# Refining a nanobody against a TusA family sulfurtransferase

The target was a TusA family sulfurtransferase from Sulfolobaceae, possibly one domain of a larger protein. The site combined its N-terminal stretch with neighbouring strands and loops.

Target sequence: MSSEPLKTREPDDTLDVIGESCPVPEMMAGKKLRKMKAGQVLEVLTDHQPAVDVTLPSLCKNLGYPYAVFKDGDVYKFRILKVG

Starting nanobody: DVQLVESGGGLVQPGGSLRLSCAASGFISSNAVMGWFRQAPGKEREFIGAIVVRGNVPFYAISEKGRFTISRDNSKNTLYLQMNSLRPEDTAVYYCAKADNAGNITIESFAYWGQGTLVTVSS

This is the structural model for those sequences.
Amino acid sequence: MSSEPLKTREPDDTLDVIGESCPVPEMMAGKKLRKMKAGQVLEVLTDHQPAVDVTLPSLCKNLGYPYAVFKDGDVYKFRILKVG
Amino acid sequence: DVQLVESGGGLVQPGGSLRLSCAASGFISSNAVMGWFRQAPGKEREFIGAIVVRGNVPFYAISEKGRFTISRDNSKNTLYLQMNSLRPEDTAVYYCAKADNAGNITIESFAYWGQGTLVTVSS
Repeated sequence: MSSEPLKTREPDDTLDVIGESCPVPEMMAGKKLRKMKAGQVLEVLTDHQPAVDVTLPSLCKNLGYPYAVFKDGDVYKFRILKVG
Repeated sequence: DVQLVESGGGLVQPGGSLRLSCAASGFISSNAVMGWFRQAPGKEREFIGAIVVRGNVPFYAISEKGRFTISRDNSKNTLYLQMNSLRPEDTAVYYCAKADNAGNITIESFAYWGQGTLVTVSS
């Protein structure tokens, strides 16, 4: 099906922030991640390009969490693996 | 500057188990991601799962959940793949791979590959 890591992993939680702009997507993603356990995957649904290109990646880089991005129509599925 | 060498492949009966090893030479950053892929004859390479070195956190493709376990022994610089309940469709060459960091993870992020070890599941 797909050789892409994280694409076929079902998320443990989903954050719907479609229609929201910075800083809402990354702020709410951070809040969700703090409550999650290591090894769990958060999927962030957003249509805001700066969140996908800049702020969510920056959040993940600062936390040391791997991520992947998939597009489904006009919506991005930004998946974040919580580590530690 | 990292070399990856897989071992432990072989012939196994359906329902059996097999443990693959991937010995890494050289430095492995705590930010690295080490993973397992496989390629069956005539098929494209398929992601099995990976482990983030920091925190020793594994993640898996949904199709392999429950049957395969990835672990890493930091002291031996070795990644493992424990495969249980093997089926003929698991027959493939199994590859160990490493990505340098835990950022955006795609198949292209995996820059270092072993030569592979063959696993054959057959009666």

In the starting complex, the nanobody's CDR3 ran beside target P66 and Y67 and reached E4 and P5. CDR2 met target L6, L63, G64, P66, L81 and V83, while framework residues touched the N-terminal stretch. Numbering is sequential along each chain and follows no antibody scheme.

All structures and effects on binding described here were predicted by computer, not measured in a laboratory. Each design changed nanobody residues in the best sequence so far, called the reference, and was compared with it.

## Design 1: G103E+N104D

In CDR3, G103 formed a backbone-to-backbone hydrogen bond with target Y67, and N104 rested against the same residue. Making both acidic gave a predicted loss. The complex could not be modelled reliably, so the new contacts were unknown. Glutamate may have crowded the paired backbones, although either change could have been responsible.

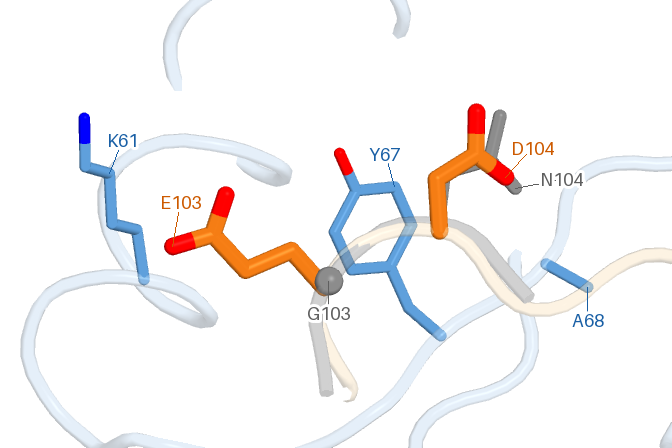
G103E+N104D near target K61, Y67 and A68, with old side chains in gray, new ones in orange and target residues in blue. Dashes in these pictures mark polar contacts in a single prediction; the text goes by what most predictions agree on, which may be fewer bonds.

## Design 2: R54L+N104D

R54 in CDR2 hydrogen-bonded to the backbone of target L63 and G64, while N104 touched target Y67. The result was a predicted loss, with no dependable placement of the nanobody. A leucine side chain cannot donate arginine's hydrogen bonds, a plausible cost that could not be separated from the effect of N104D.

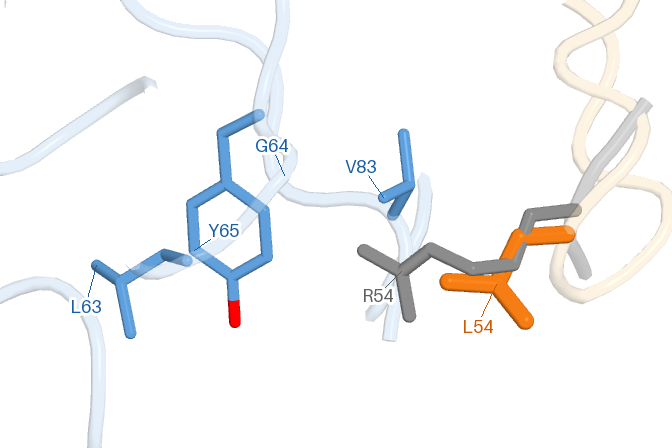
R54L beside target L63, G64, Y65 and V83.

## Design 3: I105M+T106P

I105 in CDR3 lay against target P5 and paired its backbone with that of Y67. Its neighbour T106 only grazed target E4 and P5. A predicted loss followed, and the binding geometry was uncertain. Flexible methionine may have fitted less snugly than branched isoleucine, or proline may have distorted the loop.

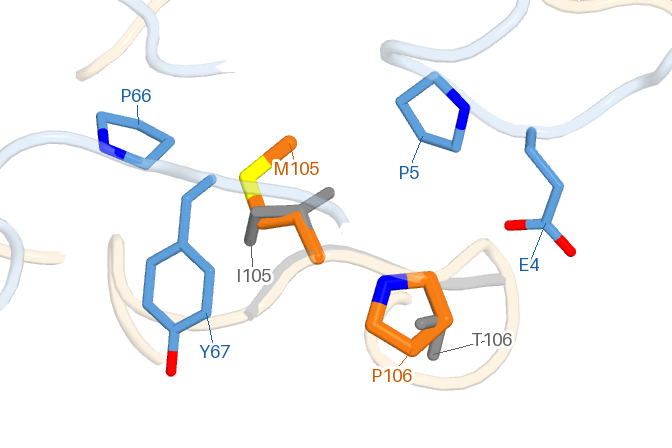
I105M+T106P with target E4, P5, P66 and Y67.

## Design 4: V52Y+V57L

Both of these CDR2 valines touched target V83, and V52 also met target P66. Enlarging them brought a large predicted loss. No trustworthy complex emerged. Tyrosine was the greater increase in size and may have lacked room, but that remained an inference.

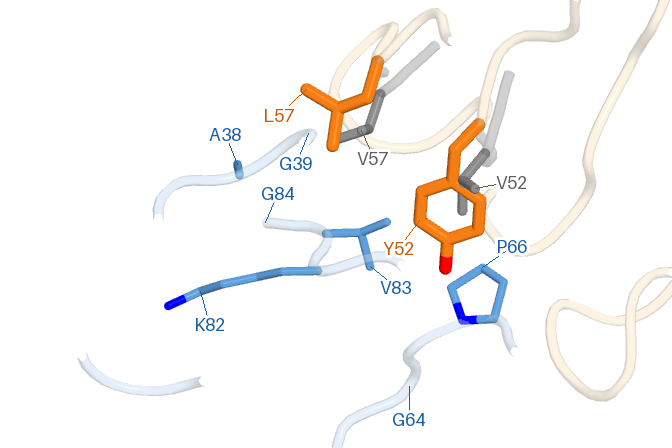
V52Y+V57L near target A38, G39, P66 and V83.

## Design 5: F59S+T106V

F59 in CDR2 sat against target L6 and L81, whereas T106 only brushed the target's N-terminal stretch. The predicted loss was large, and the nanobody's position was unresolved. Small, polar serine would be a poor substitute for an aromatic ring against two leucines, making F59S the likelier cause, though it was not tested alone.

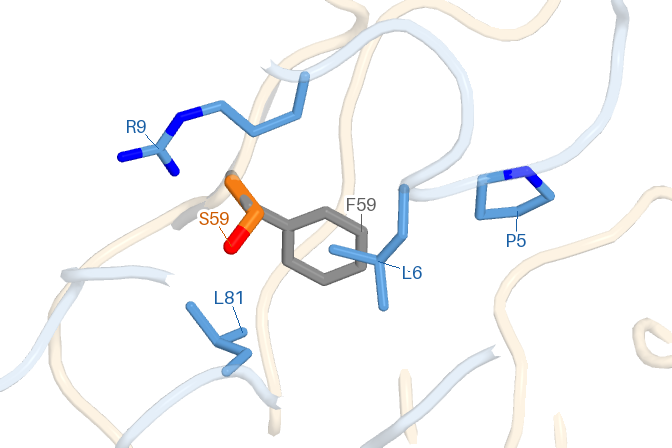
F59S laid onto the reference pose, with target P5, L6, R9 and L81.

## Design 6: G103P+I105T

G103 and I105 both hydrogen-bonded to the backbone of target Y67, and I105 also covered target P5. This pair produced a predicted loss without a reliable structure. Proline restricts the backbone and lacks an amide hydrogen, while threonine offers less nonpolar surface than isoleucine. Either could have unsettled CDR3.

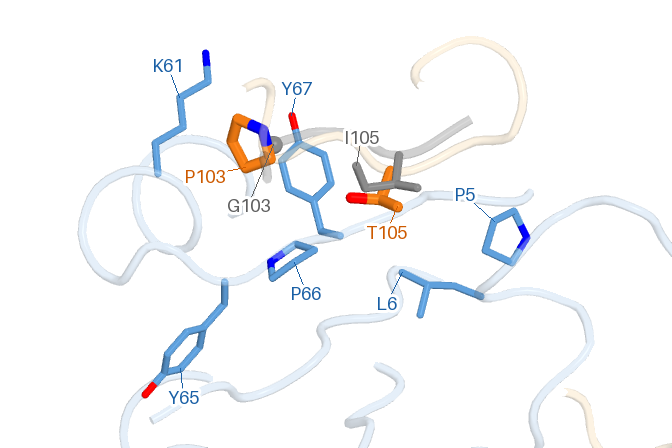
G103P+I105T beside target P5, P66 and Y67.

## Design 7: R54S+N104D

R54 reached the backbone of target L63 and G64, and N104 leaned on target Y67. Replacing them led to a predicted loss, leaving the starting nanobody as the reference.

D104 still touched target Y67, but S54 made no lasting contact. Elsewhere, nanobody V57 left target V83, and I105 picked up target P66. The missing arginine hydrogen bonds offered one explanation. However, every design containing N104D showed a predicted loss, so the added negative charge was also suspect.

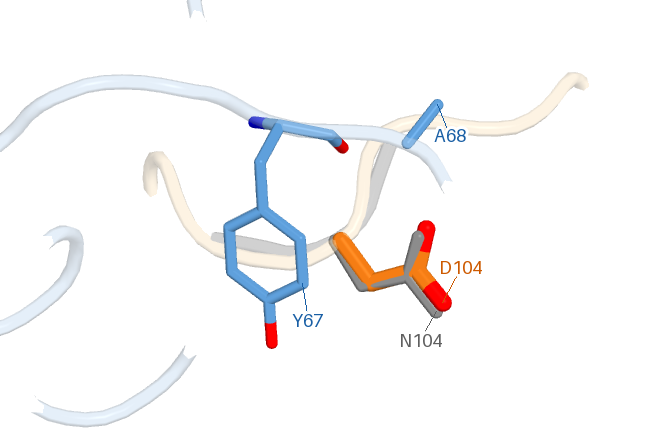
N104D next to target Y67 and A68.

## Design 8: V33I

V33 in CDR1 had no consistent contact with the target. Lengthening it by one carbon yielded a predicted gain, and V33I entered the reference.

I33 now reached target P66, while nanobody V52 gave up its contact with that proline. Framework F47 gained a backbone hydrogen bond with target S2, and I107 stopped resting against target E4. The longer side chain probably filled a small gap beside the nonpolar proline ring, illustrating how a residue just short of the interface can be brought into it.

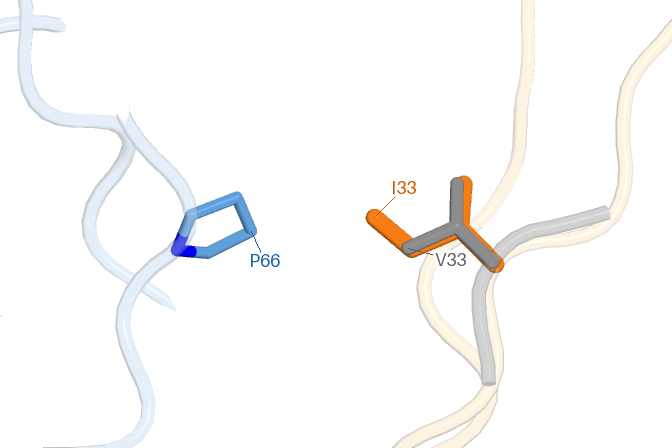
V33I beside target P66.

## Design 9: A102D+G103E

A102 in CDR3 touched target P66, and G103 paired with the backbone of target Y67. Two acidic replacements caused a large predicted loss and left no credible bound arrangement. Burying carboxylates against a proline and a paired backbone would strip them of water with little compensation, which may account for the result.

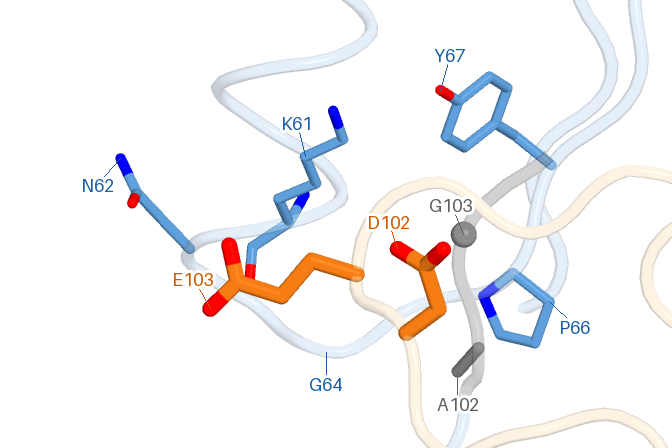
A102D+G103E laid onto the reference pose, near target K61, G64, P66 and Y67.

## Design 10: V52I+I105P

In the reference, V52 contacted target V83, while I105 met target P5 and L6 and hydrogen-bonded to Y67. The outcome was a large predicted loss. Although the new contacts could not be established, proline at position 105 would remove a backbone hydrogen-bond donor and might disrupt the pairing. The extra bulk of V52I could also have contributed.

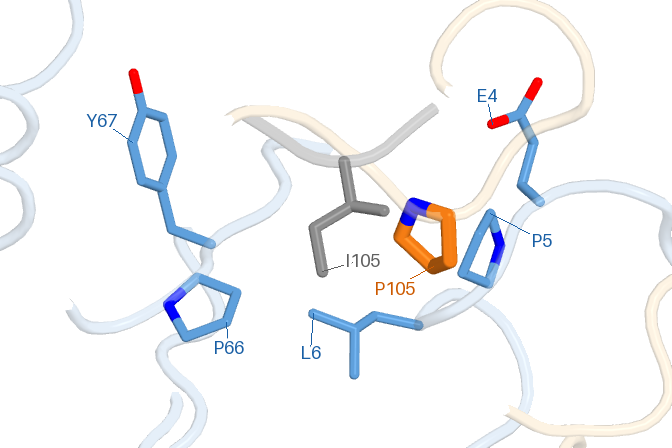
I105P laid onto the reference pose, with target P5, L6, P66 and Y67.

## Design 11: G103A+T106L

G103 held target Y67 through its backbone, and T106 skimmed target E4 and P5. The design showed a predicted loss.

A103 kept the hydrogen bond and also pressed against target Y67. Both L106 and I107 now lay against target E4, but nanobody F47 lost its bond to target S2. The added contacts did not explain the outcome, and may have come at the price of a poorer fit elsewhere.

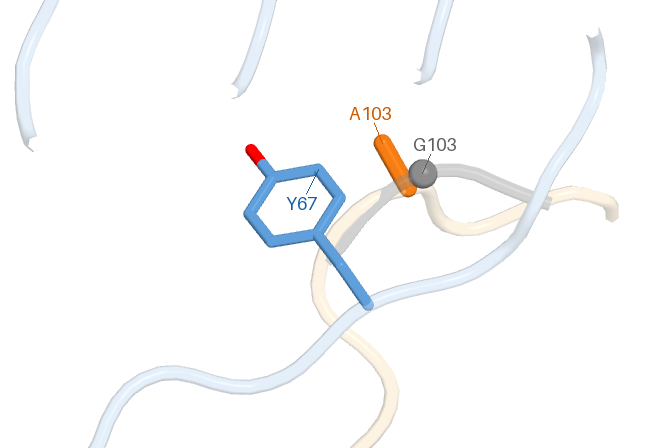
G103A beside target Y67.

## Design 12: V57L

V57 in CDR2 lay against target A38 and V83. On its own, the change to leucine gave a predicted loss and was set aside.

L57 kept both contacts and added target G39. Nanobody I62 gained a backbone pairing with target T8, and I107 and F110 settled against target E4 and P5, respectively. As in design 11, the bond between F47 and target S2 disappeared. That may have mattered, but the contacts gave no clear explanation.

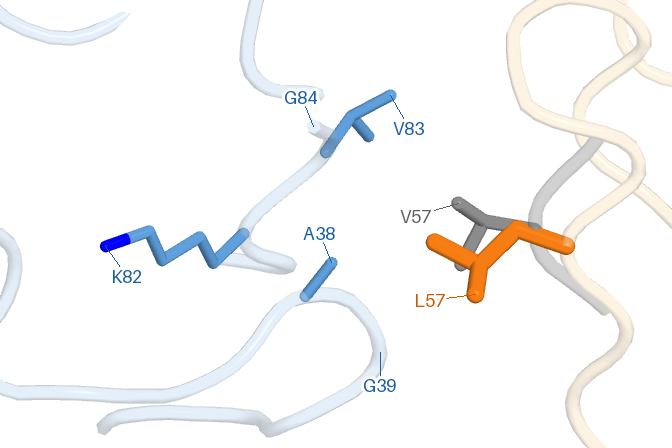
V57L among target A38, G39, K82, V83 and G84.

## Design 13: A32S+A102V

A32 in CDR1 made no sustained contact, and A102 rested on target P66. Together the changes delivered a predicted gain, and both joined V33I in the reference.

V102 spanned target G64 and P66, while S32 stayed out of the interface. Nanobody I107 regained its packing against target E4, and F59 lost a contact with target P5. Fuller nonpolar coverage around the target's P66 was the likeliest reason, although an indirect effect of S32 could not be excluded.

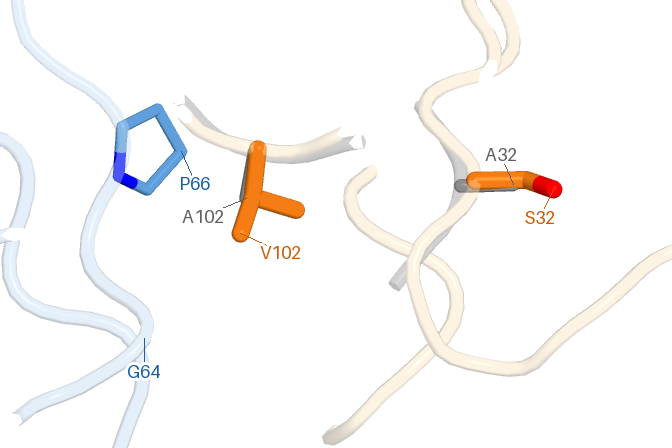
A32S+A102V with target G64 and P66.

## Design 14: G55A+V57L

G55 in CDR2 had no regular partner on the target, and V57 touched target A38 and V83. This combination registered a predicted gain, so both changes were carried forward.

A55 lightly brushed target V83, and L57 contacted target G39 and V83. In the framework, A61 gained a backbone hydrogen bond with target R9, which S63 also touched. Since V57L alone had given a predicted loss, its effect may have depended on context. Alanine might have steadied CDR2, or the changes from design 13 might have altered how the nanobody sat. G55A could also simply have outweighed a cost of leucine.

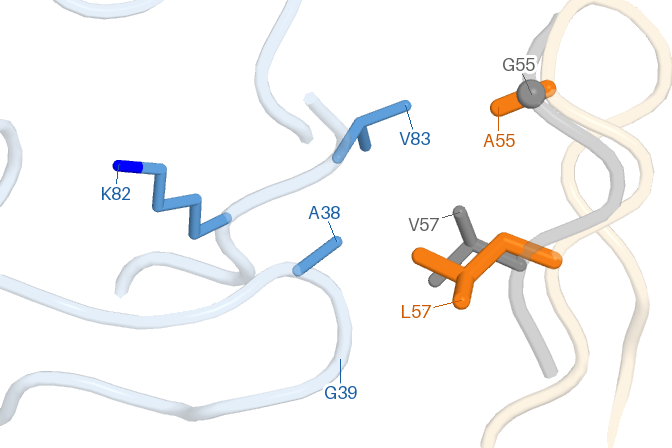
G55A+V57L near target A38, G39, K82 and V83.

## Design 15: L57S+I105G

L57 covered target G39 and V83, while I105 touched target P5 and paired with Y67. Shrinking both ended in a large predicted loss, with the complex too uncertain to interpret. Removing nonpolar surface from two loops at once probably contributed, and glycine may also have loosened CDR3.

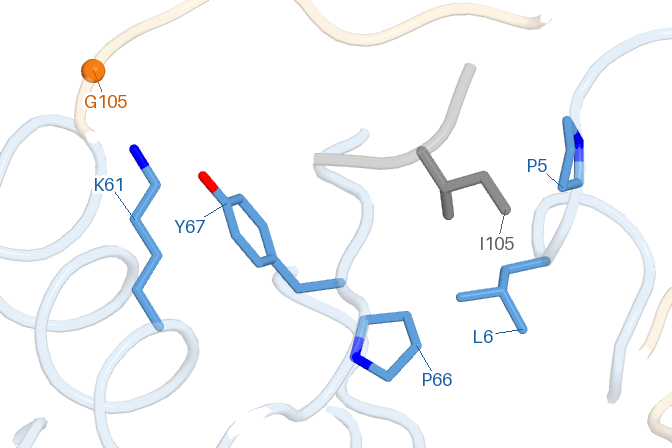
I105G laid onto the reference pose, beside target P5, L6, P66 and Y67.

## Design 16: F59M+V102W

F59 bridged target L6 and L81, and V102 sat against target G64 and P66. A large predicted loss resulted, and the reference stood.

M59 retained only target L6, while W102 met target K61 and G64 but no longer P66. Framework A61 and S63 lost their interactions with the target's T8–R9 segment. Tryptophan may have been too bulky to sit beside the proline, and methionine may have lacked the breadth to cover both leucines.

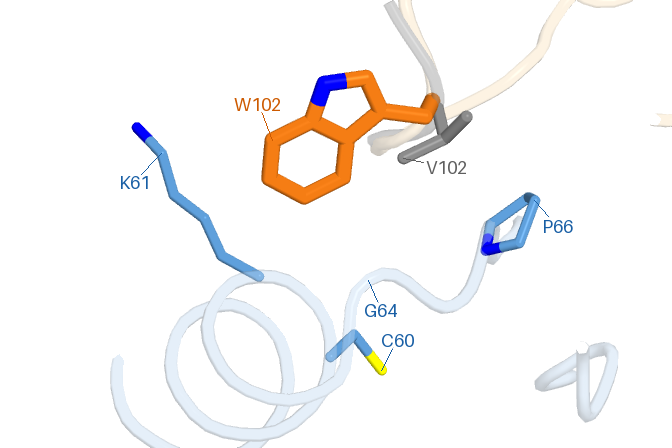
V102W with target C60, K61, G64 and P66.

## The final nanobody

Design 14 was the best overall. It carried A32S+V33I+G55A+V57L+A102V and showed a large predicted gain over the start, with a confidently modelled interface.

Final sequence: DVQLVESGGGLVQPGGSLRLSCAASGFISSNSIMGWFRQAPGKEREFIGAIVVRANLPFYAISEKGRFTISRDNSKNTLYLQMNSLRPEDTAVYYCAKADNVGNITIESFAYWGQGTLVTVSS

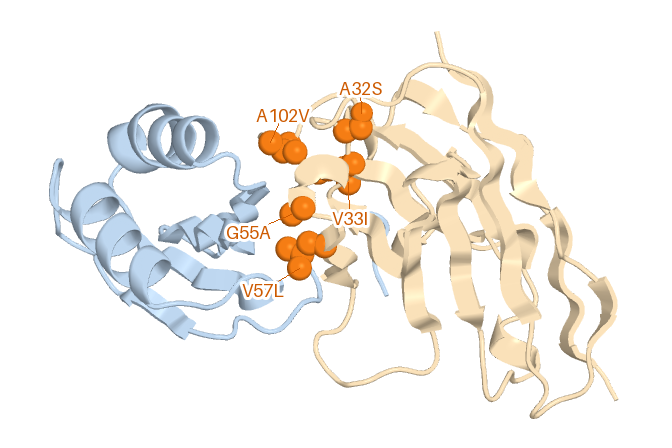
The whole final complex, with the target in pale blue, the nanobody in pale orange and side chains that differ from the start as orange spheres.

## What this target wants from a binder

The predictions favored moderately sized nonpolar side chains around target P66, supplied by nanobody I33 and V102. Of the retained changes, only V33I showed a predicted gain in isolation. They also favored keeping the backbone pairing with target Y67, using glycine at 103 and isoleucine at 105, with asparagine between them.

In CDR2, the preferred arrangement had aromatic F59 against target L6 and L81, R54 donating a hydrogen bond to target G64, and compact V52 against target V83. Nanobody L57 was favored only alongside A55 and the earlier changes. Framework F47 and A61, together with CDR3 I107, held the target's N-terminal stretch through backbone hydrogen bonds.

The predictions disfavored designs with acidic residues at nanobody positions 102–104, proline at 103, 105 or 106, large aromatics at 52 or 102, or small replacements for F59 and I105. These warnings all came from paired changes, so individual blame remained uncertain. Extra contacts alone did not ensure a predicted gain, and the favored designs made small additions while preserving the backbone pairing and the main nonpolar contacts.